# Tuning a helical minibinder against ribosomal protein uL22

The starting design was a 75-residue minibinder that laid two helices against a mostly helical patch of its target, the bacterial large ribosomal subunit protein uL22.

Target sequence: MDSRAVTRYISQSSRKIRKTLALVKGKNVDHALNILHFSKEKAATVIEKTLRSALSNLMQGEEGQDVSADSVTIKEAFVNGGPVQKRFRARAQGRAARIRRPSSHLTIVITDGKN

Starting binder sequence: MSKEEKREELEEMLAELIEMAVDAIYLYGKAKQEAERAGGGPEYEKLERIQRYEVRRLNIIKEEAKEVKEKLRNL

The two are predicted to dock like this:
């Protein structure tokens, strides 16, 4: 059984999130939650929140009865960058006064290994 | 109590049980990793007992959640 969670519109760059995500890819969820909880990386909070959401989704389903504390692993974890906001011509000095709003979308898929 | 009020009550109960289940998995993992670092002795044995406690607690929570899910289905 697979479960998925998505957190959209994260105000951190996708590169920063991917760097932290590498710490937990492929690990057991019980282990990954602990890595993220005690991590000093800024992105760890949003990754932990998304991972907890995926686990909650798994536990809410009927098949949540079959989930063991150590039986769930991170199957997929990836980040997509959002569209870059185009600079509008309303810049006062004729040069780009670019306002950047990082917009990243994090997807985590977990599995209990049962097909 | 109206059907809608009962549904809301059951949904709140389920959400709390699910959050507790997620926390039990987290605490199990914490004790397991700490036991690996301890490697043996009294600290290891204490951490093994904590692991077994969290597994038991998770199982109880899952049974309670199952009952709430059944009530929601029959509402």
């Amino acid at each position: 059984m697979d479960s998925r969670a998505v957190t959209r519109y994260i105000s951190q760059s996708s590169r920063k999130i991917r760097k932290t995500l590498a710490l937990v890819k492929g690990k057991n969820v019980d282990h990954a939650l602990n890595i993220l909880h005690f991590s000093k990386e800024k992105a760890a909070t949003v990754i932990e929140k998304t991972l907890r959401s995926a686990l909650s989704n798994l536990m809410q389903g009927e098949e949540g009865q079959d989930v063991s504390a150590d039986s769930v692993t991170i199957k997929e974890a990836f980040v997509n960058g959002g569209p870059v906001q185009k600079r509008f011509r309303a810049r006062a000095q004729g040069r780009a006064a670019r306002i950047r709003r990082p917009s990243s979308h994090l997807t985590i898929v977990i599995t209990d290994g049962k097909n | 109590m109206s059907k809608e009020e009962k549904r809301e009550e059951l949904e709140e109960m389920l959400a709390e049980l699910i959050e507790m289940a997620v926390d039990a998995i987290y605490l199990y993992g914490k004790a397991k990793q700490e036991a690996e670092r301890a490697g043996g002795g009294p600290e290891y044995e204490k951490l093994e007992r904590i692991q077994r406690y969290e597994v038991r607690r998770l199982n109880i929570i899952k049974e309670e959640a199952k009952e709430v899910k059944e009530k929601l289905r029959n509402l």

Every structure and every change in binding described here was computed, not measured. Residues belong to the binder unless marked as the target's.

Along the first helix, Ile18, Val22 and Ile25 covered a surface around target Leu55, Ser56 and Met59, while Asp23 formed a salt bridge with target Arg52. Tyr26 lay against target Leu33, Asn34 and His37, Tyr28 reached target Asp70, and Gln33 met target His31. From the second helix, Leu58, Lys62, Lys66, Lys69 and Arg73 followed the target's stretch from Met59 to Ala69.

Each round compared a variant with the reference, meaning the best design so far, beginning with this one.

## The salt bridges and their surroundings

Round 1 combined p.Asp23Pro and p.Arg73Phe, replacing the salt-bridge partners of target Arg52 and Glu62, respectively. Set against the reference, the variant was predicted to be far inferior in binding. It could not be placed reliably on the target. Both charge pairs were removed, and proline, which lacks a backbone NH, may also have disturbed the first helix.

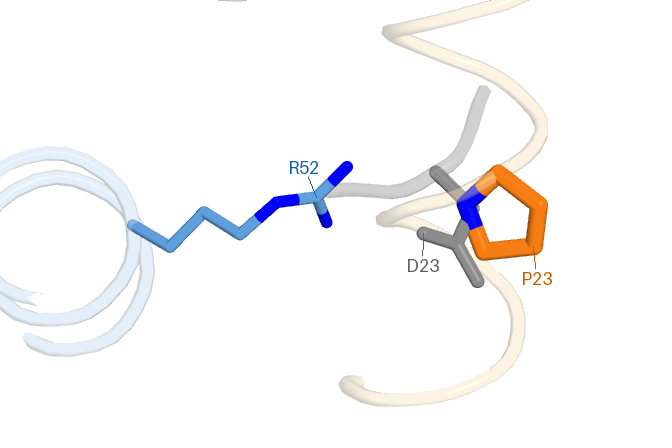
Close-up of p.Asp23Pro overlaid on the reference pose, with the old side chain in gray, the new one in orange and target Arg52 in blue. Each close-up shows one of several predicted models, with close polar atoms joined by dashes; the text follows the consensus of the predictions, so the two can differ.

Round 2 paired p.Lys32Gly with p.Lys62Ser. Lys32 had only grazed target Asp30 and Asp70, whereas Lys62 had rested on target Met59 and Gln65 and hydrogen-bonded to the backbone of target Gln65 and Val67. With these mutations introduced, predicted affinity fell sharply. No dependable binding arrangement emerged. Serine was probably too short to reach that backbone, and glycine may have loosened the helix.

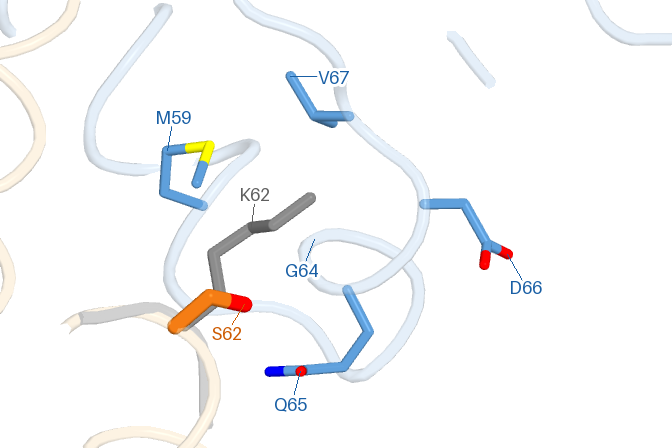
The p.Lys62Ser mutation overlaid on the reference pose, near target Met59, Gln65 and Val67.

Round 3 brought p.Tyr28Ser and p.Arg73Gly. Tyr28 had covered target Asp30, Ala69 and Asp70, hydrogen-bonding to the last, and Arg73 had paired with target Glu62. The variant was one to drop, with weaker predicted binding. Ser28 merely brushed target Ala69, and Gly73 made no lasting contact. A new salt bridge between Lys32 and target Asp30 apparently could not make up for the lost ring and charge pair.

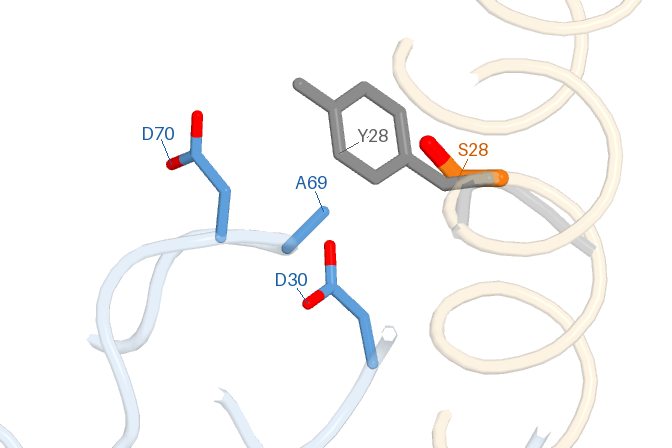
The p.Tyr28Ser mutation beside target Asp30, Ala69 and Asp70.

## On and around the first helix

Round 4 tested p.Met13Arg alone, at a position with no persistent target contact. The mutation was predicted to favor binding, and the variant became the reference. Arg13 made no lasting contact either, and Val22 lost its packing against target Ser56, so the contacts did not explain the gain. One possibility is that a charged, helix-friendly residue suited this position better than a hydrophobic one.

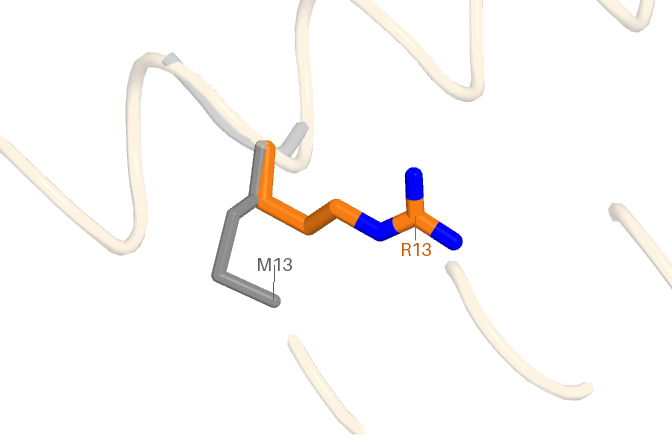
The p.Met13Arg mutation, with no target residue near enough to be drawn.

Round 5 applied p.Asp23Trp to the partner of target Arg52. Compared with the reference, the variant showed far inferior computed binding. Its position on the target was left uncertain. Because the mutation stood alone, the cost belonged to this position, probably through the lost negative charge, the bulk of the indole ring, or both.

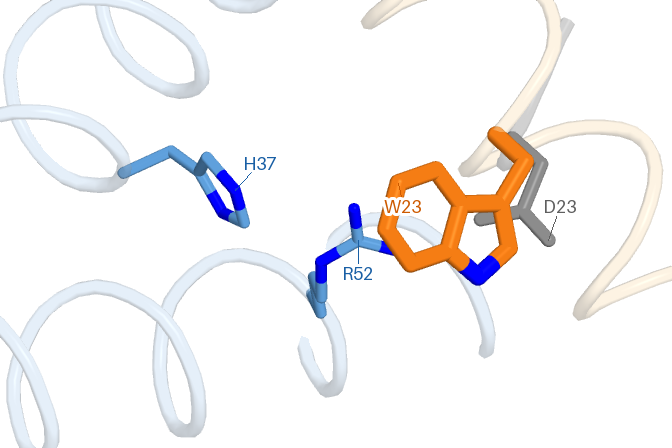
The p.Asp23Trp mutation overlaid on the reference pose, near target His37 and Arg52.

Round 6 joined p.Lys32Ile to p.Gln33Asn. Lys32 had lightly touched target Asp30 and Asp70, and Gln33 had leaned on target His31 and hydrogen-bonded to it. With the pair in place, modelled affinity fell. Ile32 had no stable contact, Asn33 only skimmed target His31 and Asn34, and Tyr28 lost its hydrogen bond to target Asp70. Asparagine keeps glutamine's amide but is one carbon shorter, which likely left it short of its partner.

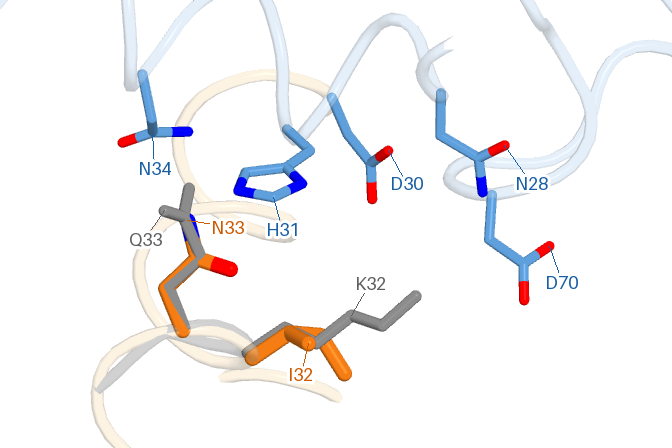
The p.Gln33Asn and p.Lys32Ile mutations near target Asp30, His31, Asn34 and Asp70.

Round 7 introduced p.Val22Trp and p.Gly29Lys. Val22 had sat against target Arg52 and Leu55, and Gly29 had just reached target Asp30 and Asn34. This variant was a drop, expected to bind far worse. Modelling gave no trustworthy complex. Both mutations enlarged small residues facing the target, so either could have held the helix away from it.

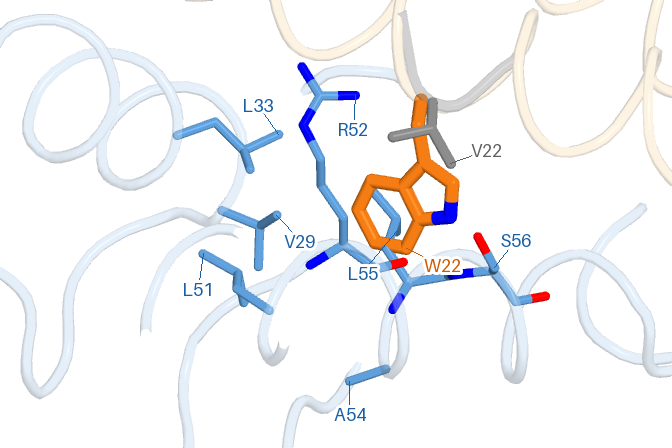
The p.Val22Trp mutation overlaid on the reference pose, among target Leu33, Arg52, Leu55 and Ser56.

Round 8 carried p.Ile25Thr and p.Lys32Asn. Ile25 had pressed against target Asp30 and Leu55, while Lys32 lay at the fringe of target Asp30 and Asp70. Together the mutations were predicted to strongly disfavor binding. The variant had no well-defined placement. Threonine offers less hydrophobic surface than isoleucine, and both new residues are poorer helix formers, so packing and helix stability may both have suffered.

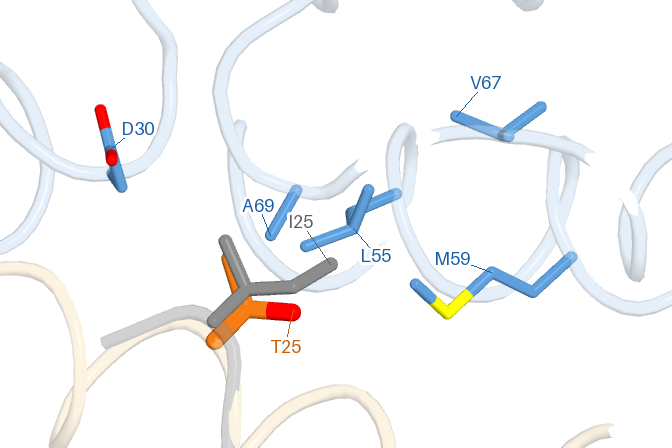
The p.Ile25Thr mutation near target Asp30, Leu55, Met59 and Ala69.

Round 9 combined p.Tyr28Phe and p.Gln33Gly. Besides their packing, Tyr28 had hydrogen-bonded to target Asp70 and Gln33 to target His31. Against the reference, predicted binding proved inferior. Phe28 still covered target Asp30, Ala69 and Asp70 but had no hydroxyl to donate, and Gly33 lost hold of the target. The missing polar contacts or glycine's flexibility could account for the decline.

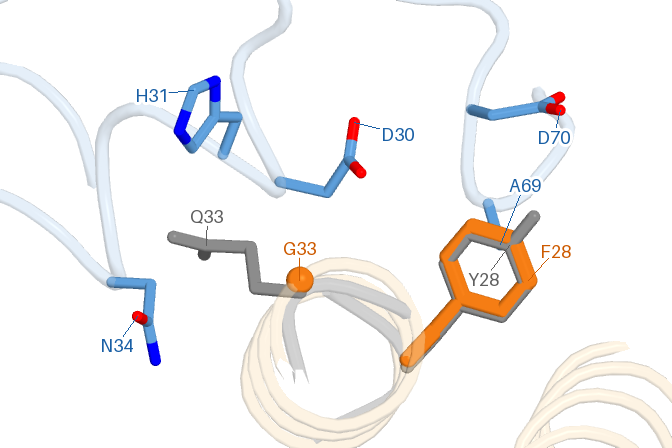
The p.Tyr28Phe and p.Gln33Gly mutations near target Asp30, His31, Ala69 and Asp70.

## The packing surface across both helices

Round 10 tested p.Tyr26Glu with p.Val55Phe. Tyr26 had lain on target Leu33, Asn34 and His37, with its backbone hydrogen-bonded to that asparagine, and Val55 had grazed target Ala69. Once both were introduced, computed affinity fell steeply. No reliable bound structure was obtained. A charged glutamate was probably a poor substitute for the ring, although crowding by Phe55 could also have contributed.

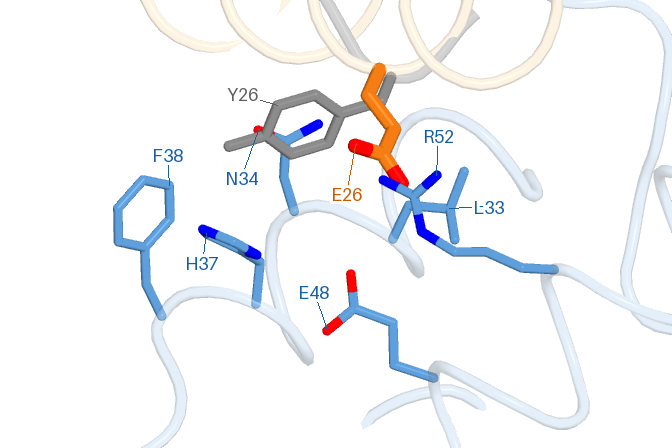
The p.Tyr26Glu mutation overlaid on the reference pose, near target Leu33, Asn34, His37 and Phe38.

Round 11 paired p.Ile18Gly with p.Leu58Phe. Ile18 had contacted target Ser56, Met59 and Gln60, and Leu58 had contacted target Ser68 and Ala69. The variant was a keeper, predicted to bind better, and became the reference. Gly18 only brushed the former partners, while Phe58 added target Met59 and Val67.

Nearby, Leu14 gained packing against target Gln60, Ala21 against target Met59, and Val22 against target Ser56. In exchange, Tyr28 lost its packing with target Ala69, and both Tyr28 and Gln33 lost their hydrogen bonds to the target. Removing bulk may have let part of the first helix settle closer, but that effect could not be separated from the larger ring's.

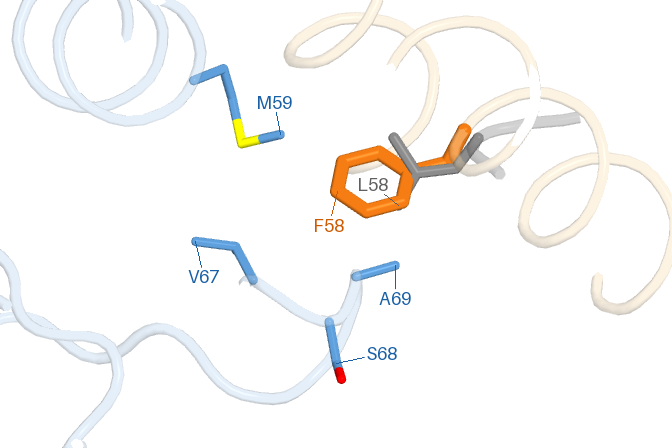
The p.Leu58Phe mutation beside target Met59, Val67, Ser68 and Ala69.

Round 12 brought p.Tyr26Phe and the reversion p.Phe58Leu. Tyr26 had rested on target Leu33, Asn34 and His37, and Phe58 on target Met59, Val67, Ser68 and Ala69. The combination favored binding in the prediction and was carried forward as the reference.

Phe26 kept the tyrosine's contacts, including the backbone hydrogen bond, and added target Phe38. Leu58 packed only against target Ala69, which Tyr28 also regained, while Lys32 lost a salt bridge with target Asp30. The less polar ring plausibly suited this partly aromatic patch, though the reversion may have shared the credit. Phe58's wider contacts were evidently dispensable.

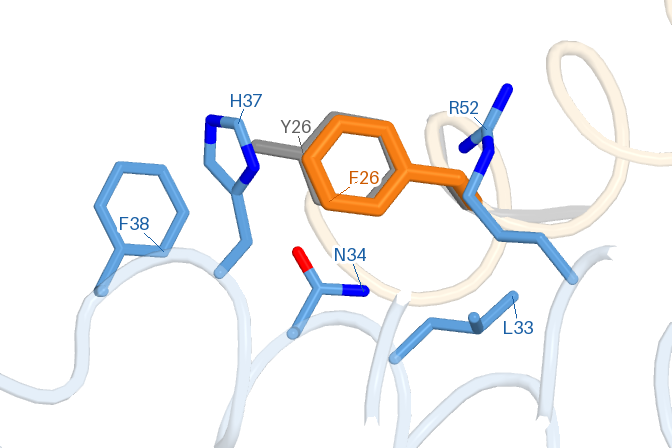
The p.Tyr26Phe mutation beside target Leu33, Asn34, His37 and Phe38.

## Polar contacts and the target's backbone

Round 13 introduced p.Asp23Tyr and p.Tyr28Gln. Asp23 had paired with target Arg52, and Tyr28 had covered target Asp30, Ala69 and Asp70. Set beside the reference, the variant was far inferior in predicted binding.

Tyr23 found no lasting partner, and Gln28 scarcely reached target Ala69. Lys32 regained its salt bridge with target Asp30, but target Gln65 lost a hydrogen bond from the Lys62 backbone and its packing with Lys66. Removing the charge pair and the ring together seemed to loosen the second helix's hold as well.

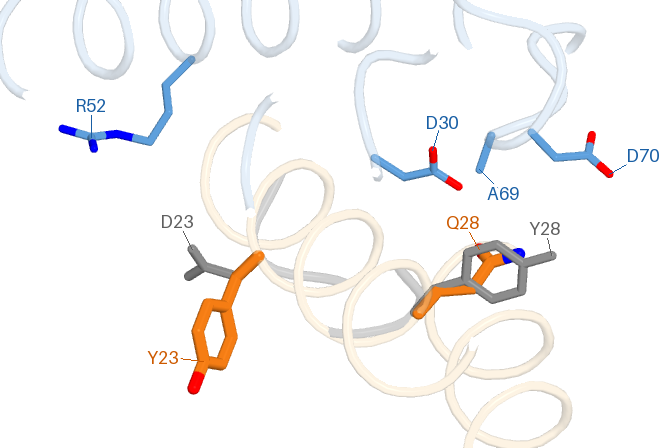
The p.Tyr28Gln and p.Asp23Tyr mutations with target Asp30, Arg52, Ala69 and Asp70.

Round 14 joined p.Lys32His to p.Lys69Thr. Lys32 had made glancing contact with target Asp30 and Asp70, and Lys69 had hydrogen-bonded to the backbone of target Gly61. With these changes, expected affinity fell a long way. The binding geometry was unresolved. Threonine probably could not span the distance that lysine had, although a cost from His32 could not be excluded.

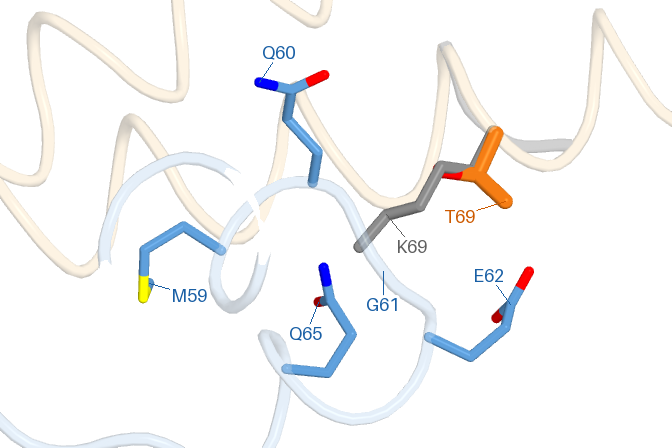
The p.Lys69Thr mutation overlaid on the reference pose, near target Met59, Gln60, Gly61 and Glu62.

Round 15 combined p.Phe26Leu and p.Lys62Ser. Phe26 had covered target Leu33, Asn34, His37 and Phe38, while Lys62 had lain along target Met59 and Gln65 and bonded to the backbone of target Gln65 and Val67. The variant was one to discard, predicted to bind far worse. No convincing complex emerged. As in round 2, serine likely forfeited lysine's reach, and leucine may have covered less of the patch than the ring had.

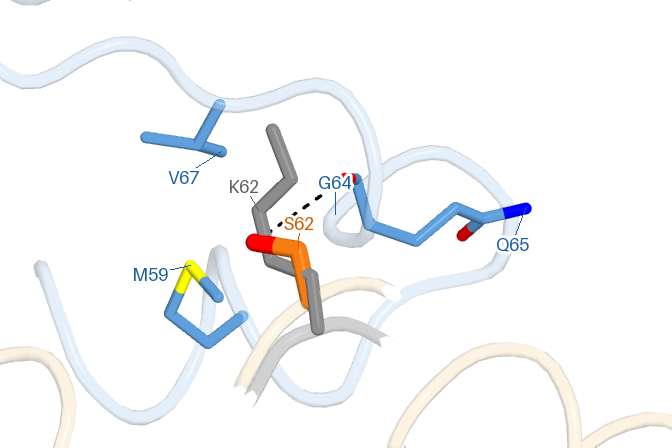
The p.Lys62Ser mutation near target Met59, Gly64, Gln65 and Val67.

Round 16 tested p.Leu58Phe with p.Lys62Met. Leu58 had touched target Ala69, and Lys62 had engaged target Met59, Gln65 and Val67. The pair was computed to disfavor binding.

Phe58 again spread over target Met59, Val67, Ser68 and Ala69, but Met62 kept only target Met59. Lys32 gained a salt bridge with target Asp30, Glu19 lost one with target Arg52, and packing lapsed between Ile25 and target Leu55 and between Tyr28 and target Ala69. Methionine resembles lysine's hydrocarbon stem but lacks its amino group, so the missing hydrogen bonds were a likely cause.

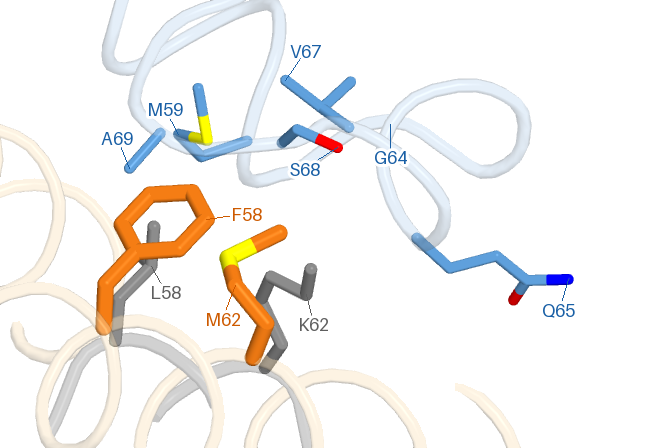
The p.Leu58Phe and p.Lys62Met mutations near target Met59, Gln65, Val67 and Ala69.

Round 17 applied p.Gly29Arg to a residue that had only skimmed target Asp30 and Asn34. Against the reference, modelled binding was found to be far inferior. The variant could not be positioned with any certainty. Glycine's faint contact probably reflected a close approach with no room for a long side chain, which also fits the lysine in round 7.

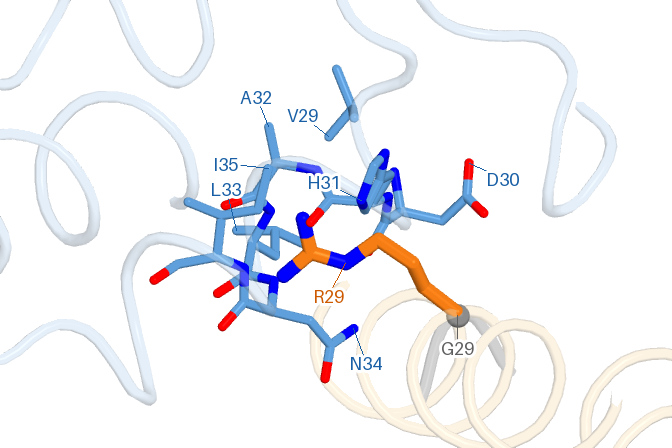
The p.Gly29Arg mutation overlaid on the reference pose, near target Asp30, His31, Leu33 and Asn34.

## The interface as a whole

The best design came from round 12 and carried p.Met13Arg, p.Ile18Gly and p.Tyr26Phe. It was predicted to bind far better than the start, with a confidently modelled interface.

Best binder sequence: MSKEEKREELEERLAELGEMAVDAIFLYGKAKQEAERAGGGPEYEKLERIQRYEVRRLNIIKEEAKEVKEKLRNL

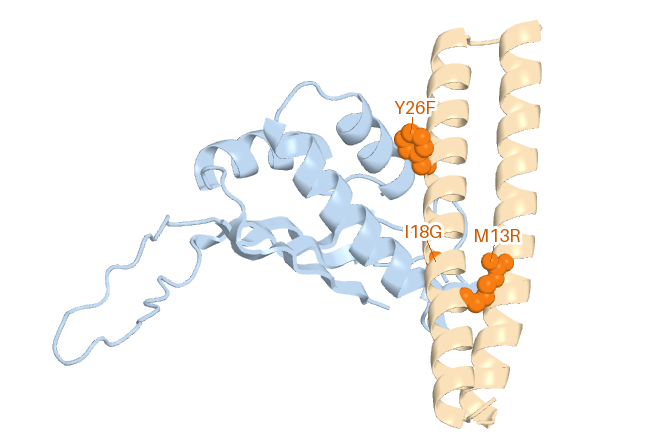
The whole final complex, with the target in pale blue, the binder in pale orange and the side chains that differ from the start as orange spheres.

On the first helix, the predictions favored compact hydrophobic residues, Val22 and Ile25, over target Leu55, with acidic Glu19 and Asp23 facing target Arg52. They favored aromatic rings alongside, Phe26 near target His37 and Phe38 and Tyr28 near target Ala69 and Asp70, and the reach of Gln33 toward target His31. Glycine was preferred to long side chains at position 29 and was accommodated at position 18, while Arg13 helped without a lasting contact.

On the second helix, the favored designs had leucine or phenylalanine at position 58 and long basic side chains beyond it, with Lys62 and Lys69 bonding to the target's backbone and Arg73 pairing with target Glu62. Most of these preferences were inferred from paired mutations, so those at positions 13, 23 and 29 were the firmest. The predictions argued against trading Asp23 for a bulky neutral residue, crowding positions 22 and 29, stripping the rings from positions 26 and 28, or replacing the lysines that reached the target's backbone.